Fitting a nanobody to a Rieske domain-containing protein

An arginine with a proline just before it and another just after marks the site explored here, a patch of loops on a Rieske domain-containing protein from Pirellulaceae. Arginine is a versatile neighbor: its tip is positively charged, while its long stem offers a surface to lean against. The binder was a 112-residue nanobody. All structures and binding changes described here were computed by a model, and none was measured.

The target sequence: MEENNGTQWIDVASVEDLAEGQAMEVVAQGEVIAIFRNGDQYYALDGLCAHQGGPIAKGSCSTTDKGEPCVTCPWHGWQYELATGIQTINRQPLQRTFPVRENGGRIEVSLG

The starting nanobody: EVQLVESGGGLVQAGGSLRLSCVASGITFGYGVHAWYRQPPGNERDWVATINNGNTYYADSVKGRFTVSRDNAKNTLYLQMNSLEPEDTATYYCWDNHHEIWGQGTLVTVSS

Residues are numbered sequentially along each chain, without an antibody numbering scheme. In the starting model, the nanobody's third binding loop, CDR3, lay along the target's arginine, R96, and the residues after it. CDR1 reached the target's W9 and P99, and CDR2 met its A83 and T84. The nanobody's framework joined in, with Y37, W95 and W102 gathered around the target's P93.

A script chose the mutations. Each mutant was built from and compared with the working design, meaning the best one so far.

The first mutant paired T28S in CDR1 with N52T in CDR2 and was predicted to bind much more weakly. T28 had rested on the target's N5 and hydrogen-bonded to its backbone, while N52 had bonded to the backbone of the target's A83. Both replacements were polar but smaller or shorter, and may have lacked the surface or reach. The model could not place this mutant reliably.

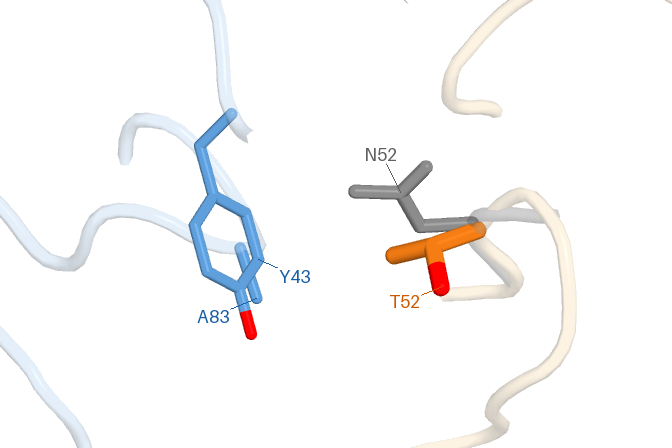
N52T overlaid on the earlier pose near target Y43 and A83, with the old side chain gray, the new one orange and target residues blue. Each close-up shows one of several predicted models, with close polar atoms joined by dashes; the discussion ignores those that don't recur across predictions.

N52V with N55K, both in CDR2, was also predicted to be very harmful. Valine has no side-chain group that could replace the hydrogen bond from N52 to the target's A83, whereas N55 had only grazed the target's Q41. That made position 52 the likelier culprit, though no convincing complex emerged to check against.

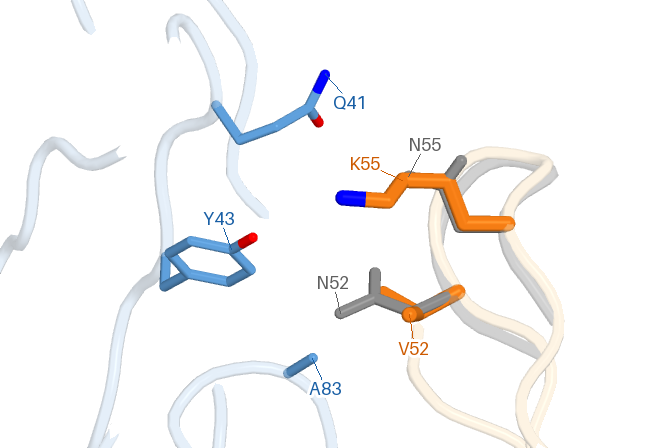
N52V and N55K overlaid on the earlier pose, with target Q41, Y43 and A83.

Changing CDR1 with T28I, Y31R and V33A greatly weakened predicted binding. Isoleucine removed the hydroxyl that had bonded to the target's N5, arginine replaced a ring lying on its W9 and P99, and alanine offered less bulk against its T84 and T97. With no dependable pose, the blame could not be divided.

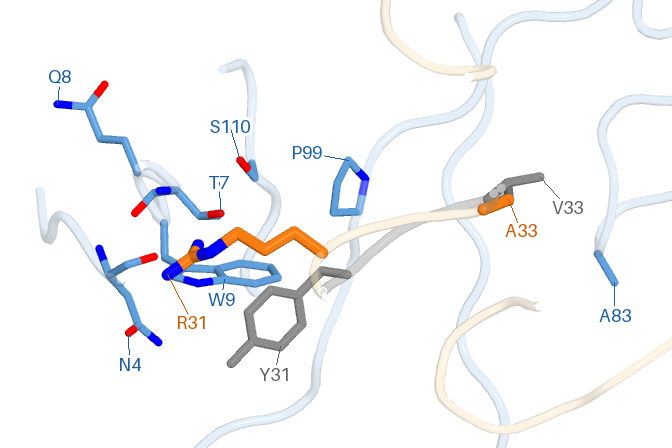
Y31R and V33A overlaid on the earlier pose, near target W9, A83 and P99.

Y31W together with E100Y in CDR3 was predicted to bind far more weakly, and its placement was uncertain. Y31 had hydrogen-bonded to the target's N4 besides touching W9 and P99, and E100 had leaned on the target's R96. The larger rings may have been hard to accommodate.

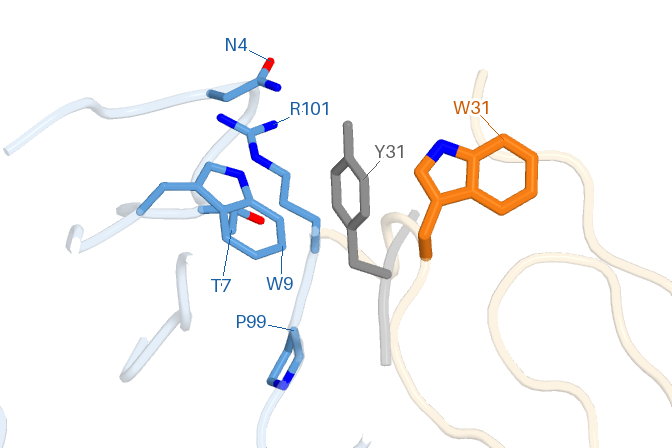
Y31W overlaid on the earlier pose, beside target N4, W9 and P99.

H34T in CDR1 with E100R was predicted to bind much more tightly, and became the working design. Neither histidine nor threonine at 34 made lasting contact with the target. R100 leaned on the target's R96 as the glutamate had, and added hydrogen bonds to the backbone of its P93 and L94.

Charge alone would have argued for keeping glutamate beside an arginine. But backbone carbonyls are good partners for an arginine tip, and reaching them plausibly outweighed the repulsion. H34T could also have helped indirectly, by altering how the loop sat.

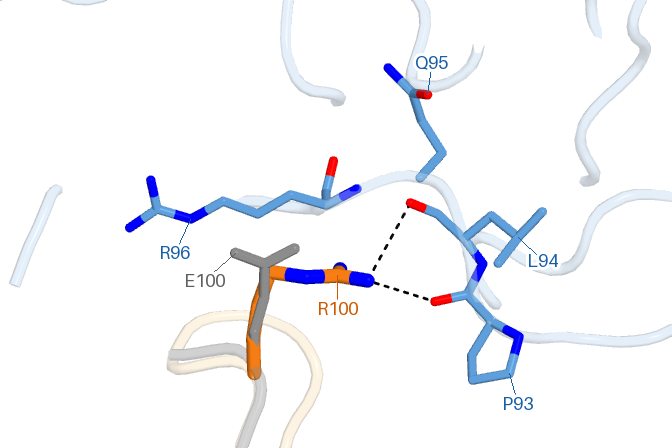
E100R beside target P93, L94, Q95 and R96.

V33L with N55R was predicted to be strongly harmful. In the new working design, V33 sat against the target's T84 and T97, and N55 hydrogen-bonded to its Q41. Both side chains grew, but the model found no trustworthy arrangement to show what went wrong.

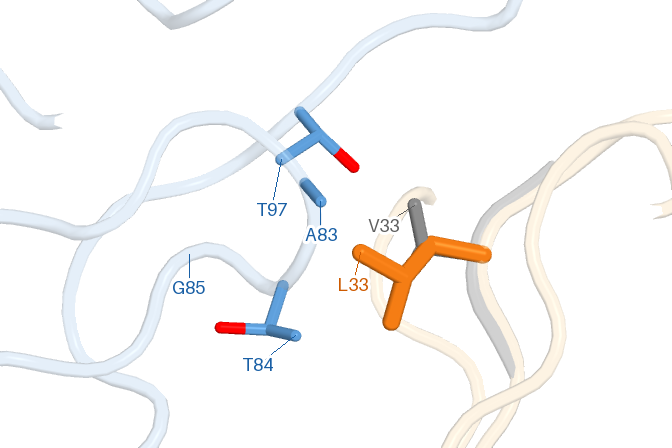
V33L overlaid on the earlier pose, near target T84 and T97.

Combining Y31D, N55R and H98L produced a steep fall in predicted binding. Y31 had been touching the target's W9, and N55 its Q41. H98, in CDR3, had nestled against the target's F98, P99 and L111 and bonded to the backbone of T97 and L111, which a leucine side chain cannot do. Three regions changed at once and the pose was unresolved, so no single cause stood out.

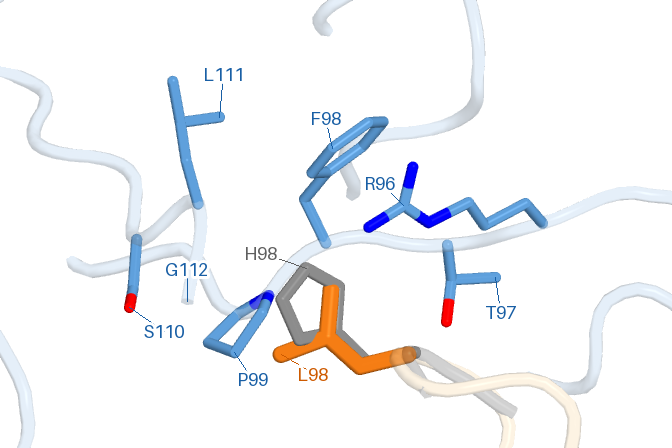
H98L overlaid on the earlier pose, among target T97, F98, P99 and L111.

The mutant carrying N53G, N55R and H98L was predicted to bind much more weakly too. L98 had no stable hold on the target, R55 merely brushed the target's E25, far along the chain from Q41, and G53 lost asparagine's faint touch on the target's V100. The nanobody seemed to have slipped from its site, perhaps because glycine loosened CDR2.

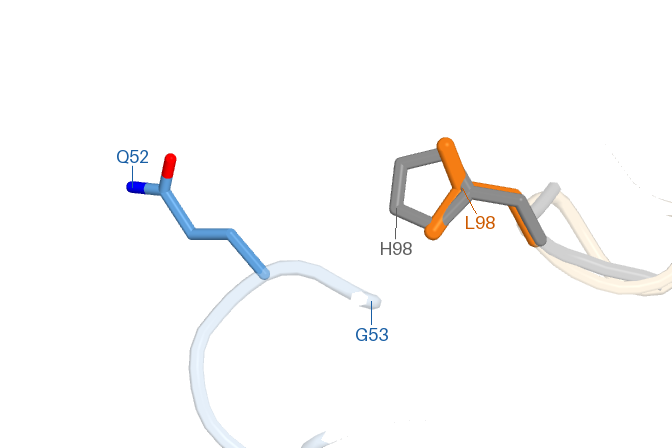
H98L, with the old binder overlaid on the new pose, near target Q52 and G53.

N52Y, N55K and H99R together were predicted to be very harmful. They replaced the asparagines bonded to the target's A83 and Q41, plus a CDR3 histidine that just reached its G112. No reliable pose was found. Tyrosine, like threonine and valine before it, may have been unable to reproduce the backbone bond made by N52.

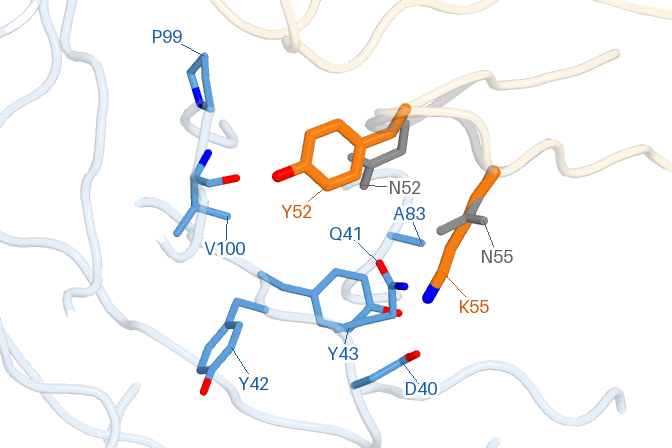
N52Y and N55K overlaid on the earlier pose, near target Q41, Y43 and A83.

With V33L, N55R and H98L, the nanobody was predicted to bind more tightly, and this became the working design. L33 kept the contact with the target's T84 and T97. R55 bonded to and lay against the target's Q41, and formed a salt bridge with D40. L98 gave up histidine's bonds to the target's T97 and L111 but kept its own backbone bond to R96, settling against F98, L111 and G112. The nanobody's Y31 also picked up the target's T7 and P99.

V33L and N55R had fared badly as a pair, so H98L made the difference in this setting, probably because leucine suited its greasy neighbors. Yet H98L had appeared in two poor mutants without V33L. The benefit belonged to the combination.

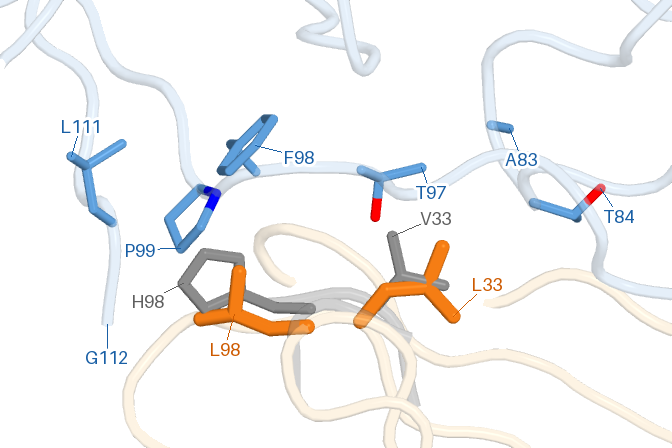
H98L and V33L with target T84, T97, F98, L111 and G112.

Predicted binding dropped sharply with Y31W, G32H and R100T, and the model could not settle on a complex. Y31 had covered the target's T7, W9 and P99, with G32 just skimming P99, so added bulk may have crowded CDR1. Threonine was probably too short for the bonds R100 had made to the target's P93 and L94.

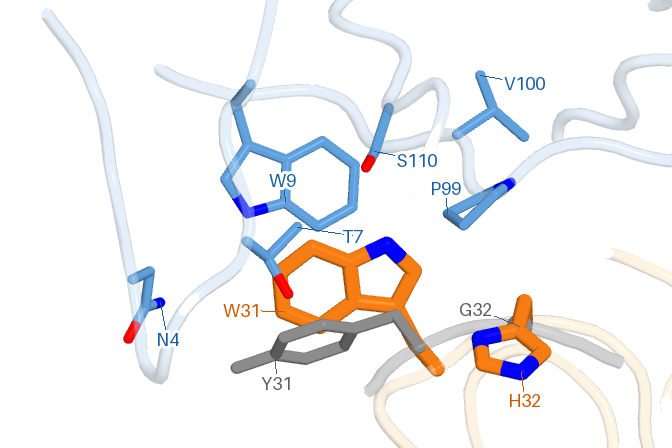
Y31W and G32H overlaid on the earlier pose, near target T7, W9 and P99.

Y31S with Y57F in CDR2 was predicted to bind far more weakly. Serine retained only a light touch on the target's P99, losing T7 and W9. F57 still met the target's A83 and added T84, but the nanobody shifted and its R55 lost the salt bridge to the target's D40. Weaker anchoring of CDR1 may have allowed the movement.

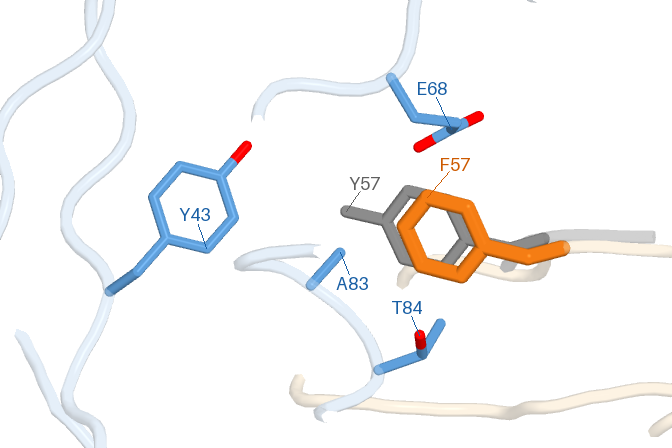
Y57F near target Y43, E68, A83 and T84.

Y31R plus R100G was predicted to do serious harm. A flexible positive side chain replaced the ring on the target's W9 and P99, and glycine left nothing to reach the backbone of its P93 and L94. The modelled placement was doubtful, and either change could have been responsible.

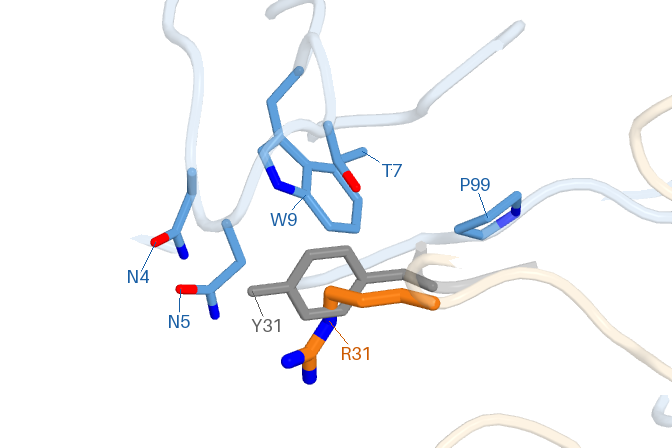
Y31R near target T7, W9 and P99.

G32A, L33P and N97Q gave a mutant predicted to bind much more weakly. N97 had been central to CDR3, hydrogen-bonding to the target's Q95 backbone and T97 while lying against R96. Now the nanobody docked differently: Q97 bonded to the target's V32 and D46, P33 touched its V32 and L48, and A32 made no steady contact. The longer amide may have missed its old partners, or proline may have distorted CDR1. The new contacts did not make up for the old site.

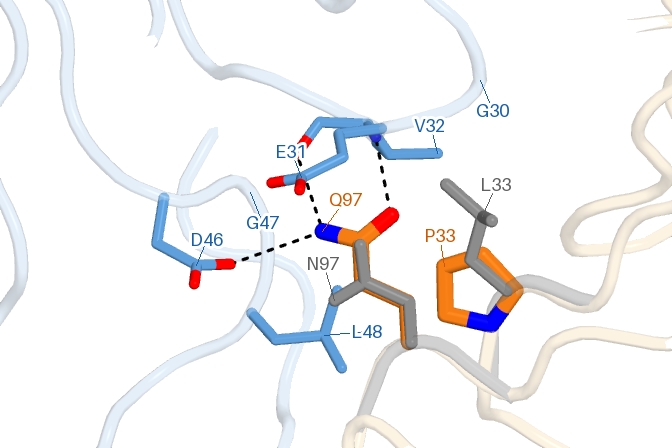
N97Q and L33P, with the old binder overlaid on the new pose, near target E31, V32, D46 and L48.

L33M with R100Q was predicted to be highly detrimental, and yielded no credible pose. Methionine put a more flexible chain where leucine had met the target's T84 and T97. Glutamine removed the like charge beside the target's R96, but probably also gave up arginine's reach to the nearby backbone.

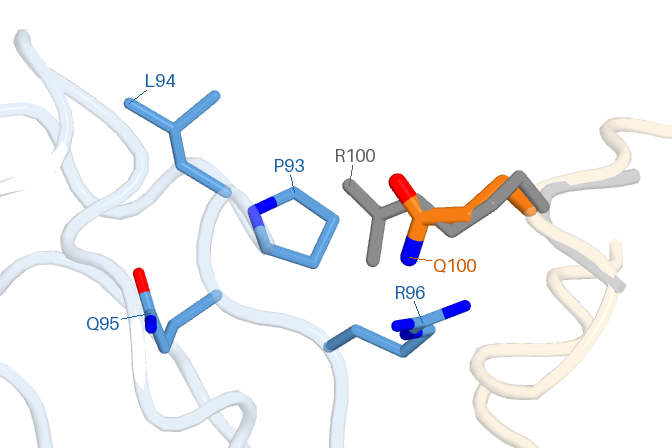
R100Q beside target P93, L94 and R96.

Y31L and T50V, the latter in CDR2, were together predicted to weaken binding greatly. L31 still touched the target's W9 and P99, though not T7, and V50 met the target's T84 as threonine had. The nanobody's D46 even gained a salt bridge to the target's R91. These contacts did not explain so large a loss.

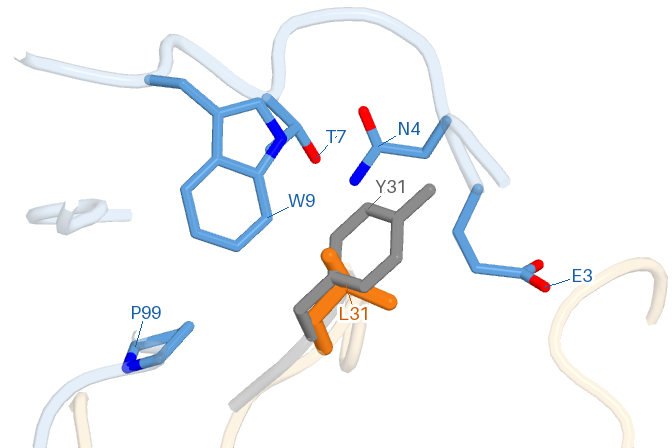
Y31L near target T7, W9 and P99.

The pairing of N52S and R100Q was predicted to bind far more weakly. Each shortened a side chain that had bonded to the target's backbone, N52 at A83 and R100 at P93 and L94. The pose was uncertain, but the result fitted the idea that being polar is not enough without the right reach.

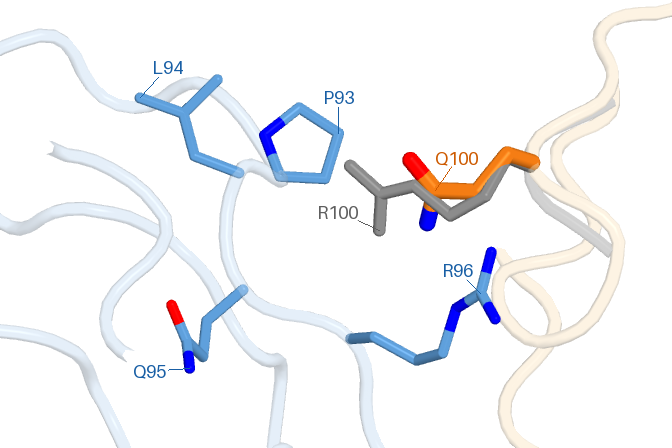
R100Q overlaid on the earlier pose, beside target P93, L94 and R96.

Reworking CDR2 with N53D, R55W and Y57S was predicted to be very harmful. W55 left the target's D40 and Q41 for A83 and T84, while D53 and S57 made no lasting contact. The nanobody's N52 lost its bond to the target's A83, its T50 lost T84, and its L33 lost T97. The tryptophan may have displaced its neighbors.

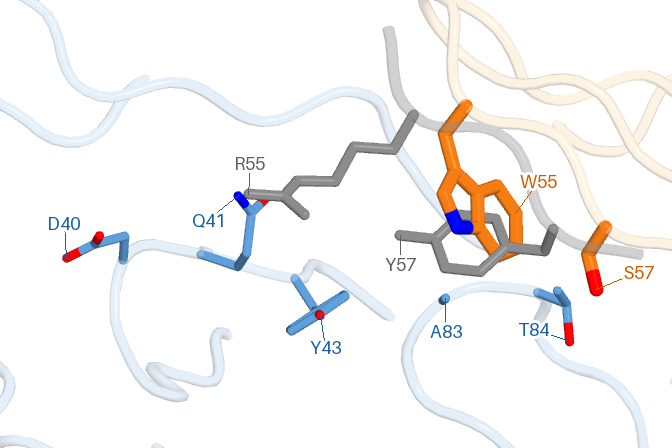
R55W and Y57S near target D40, Q41, A83 and T84.

Y31D with Y57L was predicted to bind more tightly and became the working design. D31 kept contact with the target's W9 and P99 while letting go of T7, and L57 lay on the target's A83 as tyrosine had. Neither position strictly needed a ring, then. The contacts did not reveal the source of the gain, and Y31D had earlier been part of a poor mutant, so it could not take the credit alone.

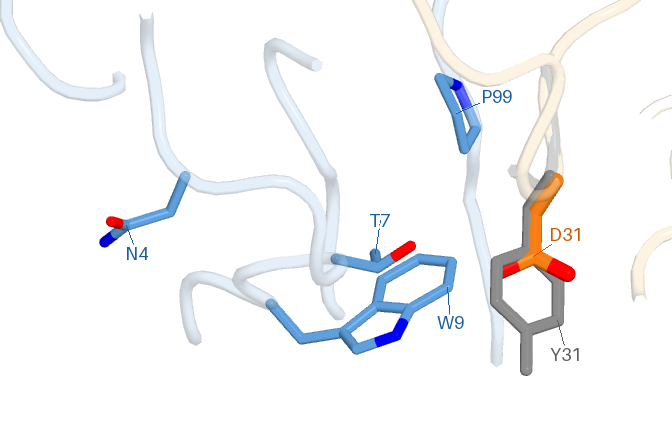
Y31D near target N4, T7, W9 and P99.

That design was the best overall, predicted to bind much more tightly than the start, with a confidently modelled interface. It carried Y31D, V33L, H34T, N55R, Y57L, H98L and E100R. Its R55 now hydrogen-bonded to the target's Y43, so the earlier salt bridge was not essential.

The final nanobody: EVQLVESGGGLVQAGGSLRLSCVASGITFGDGLTAWYRQPPGNERDWVATINNGRTLYADSVKGRFTVSRDNAKNTLYLQMNSLEPEDTATYYCWDNLHRIWGQGTLVTVSS

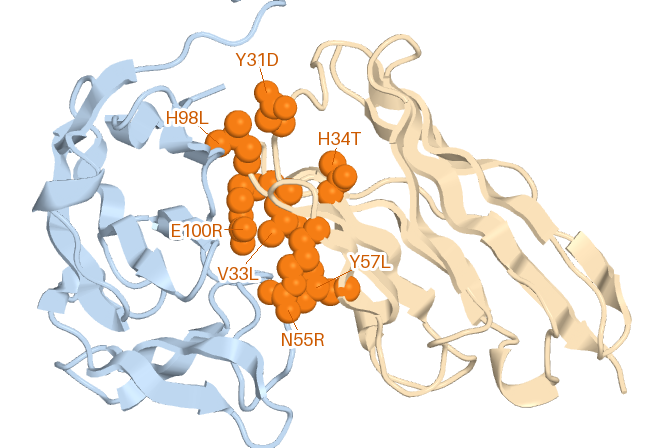
The final complex, with the target pale blue, the binder pale orange and side chains that differ from the start as orange spheres.

The predictions favored a binder that reads this target's exposed backbone. On the nanobody, that meant asparagine at 97 for the target's Q95 and T97, arginine at 100 for its P93 and L94, and asparagine at 52 for its A83. Around those bonds they favored moderate hydrophobic side chains: leucine at 98 against the target's F98 and L111, together with leucine at 33 on its T84 and T97, and leucine at 57 on its A83. Arginine at 55 and aspartate at 31 worked in the right company.

The framework contacts were never varied, but they persisted: Y37, W95 and W102 on the target's P93, W47 on its I86, and D60 paired with its K66. The predictions argued against replacing N52, N97 or R100, putting tryptophan at 31 or 55, or putting proline at 33. Since every mutant carried several changes, these are preferences among combinations, and any one substitution is best judged alongside its neighbors.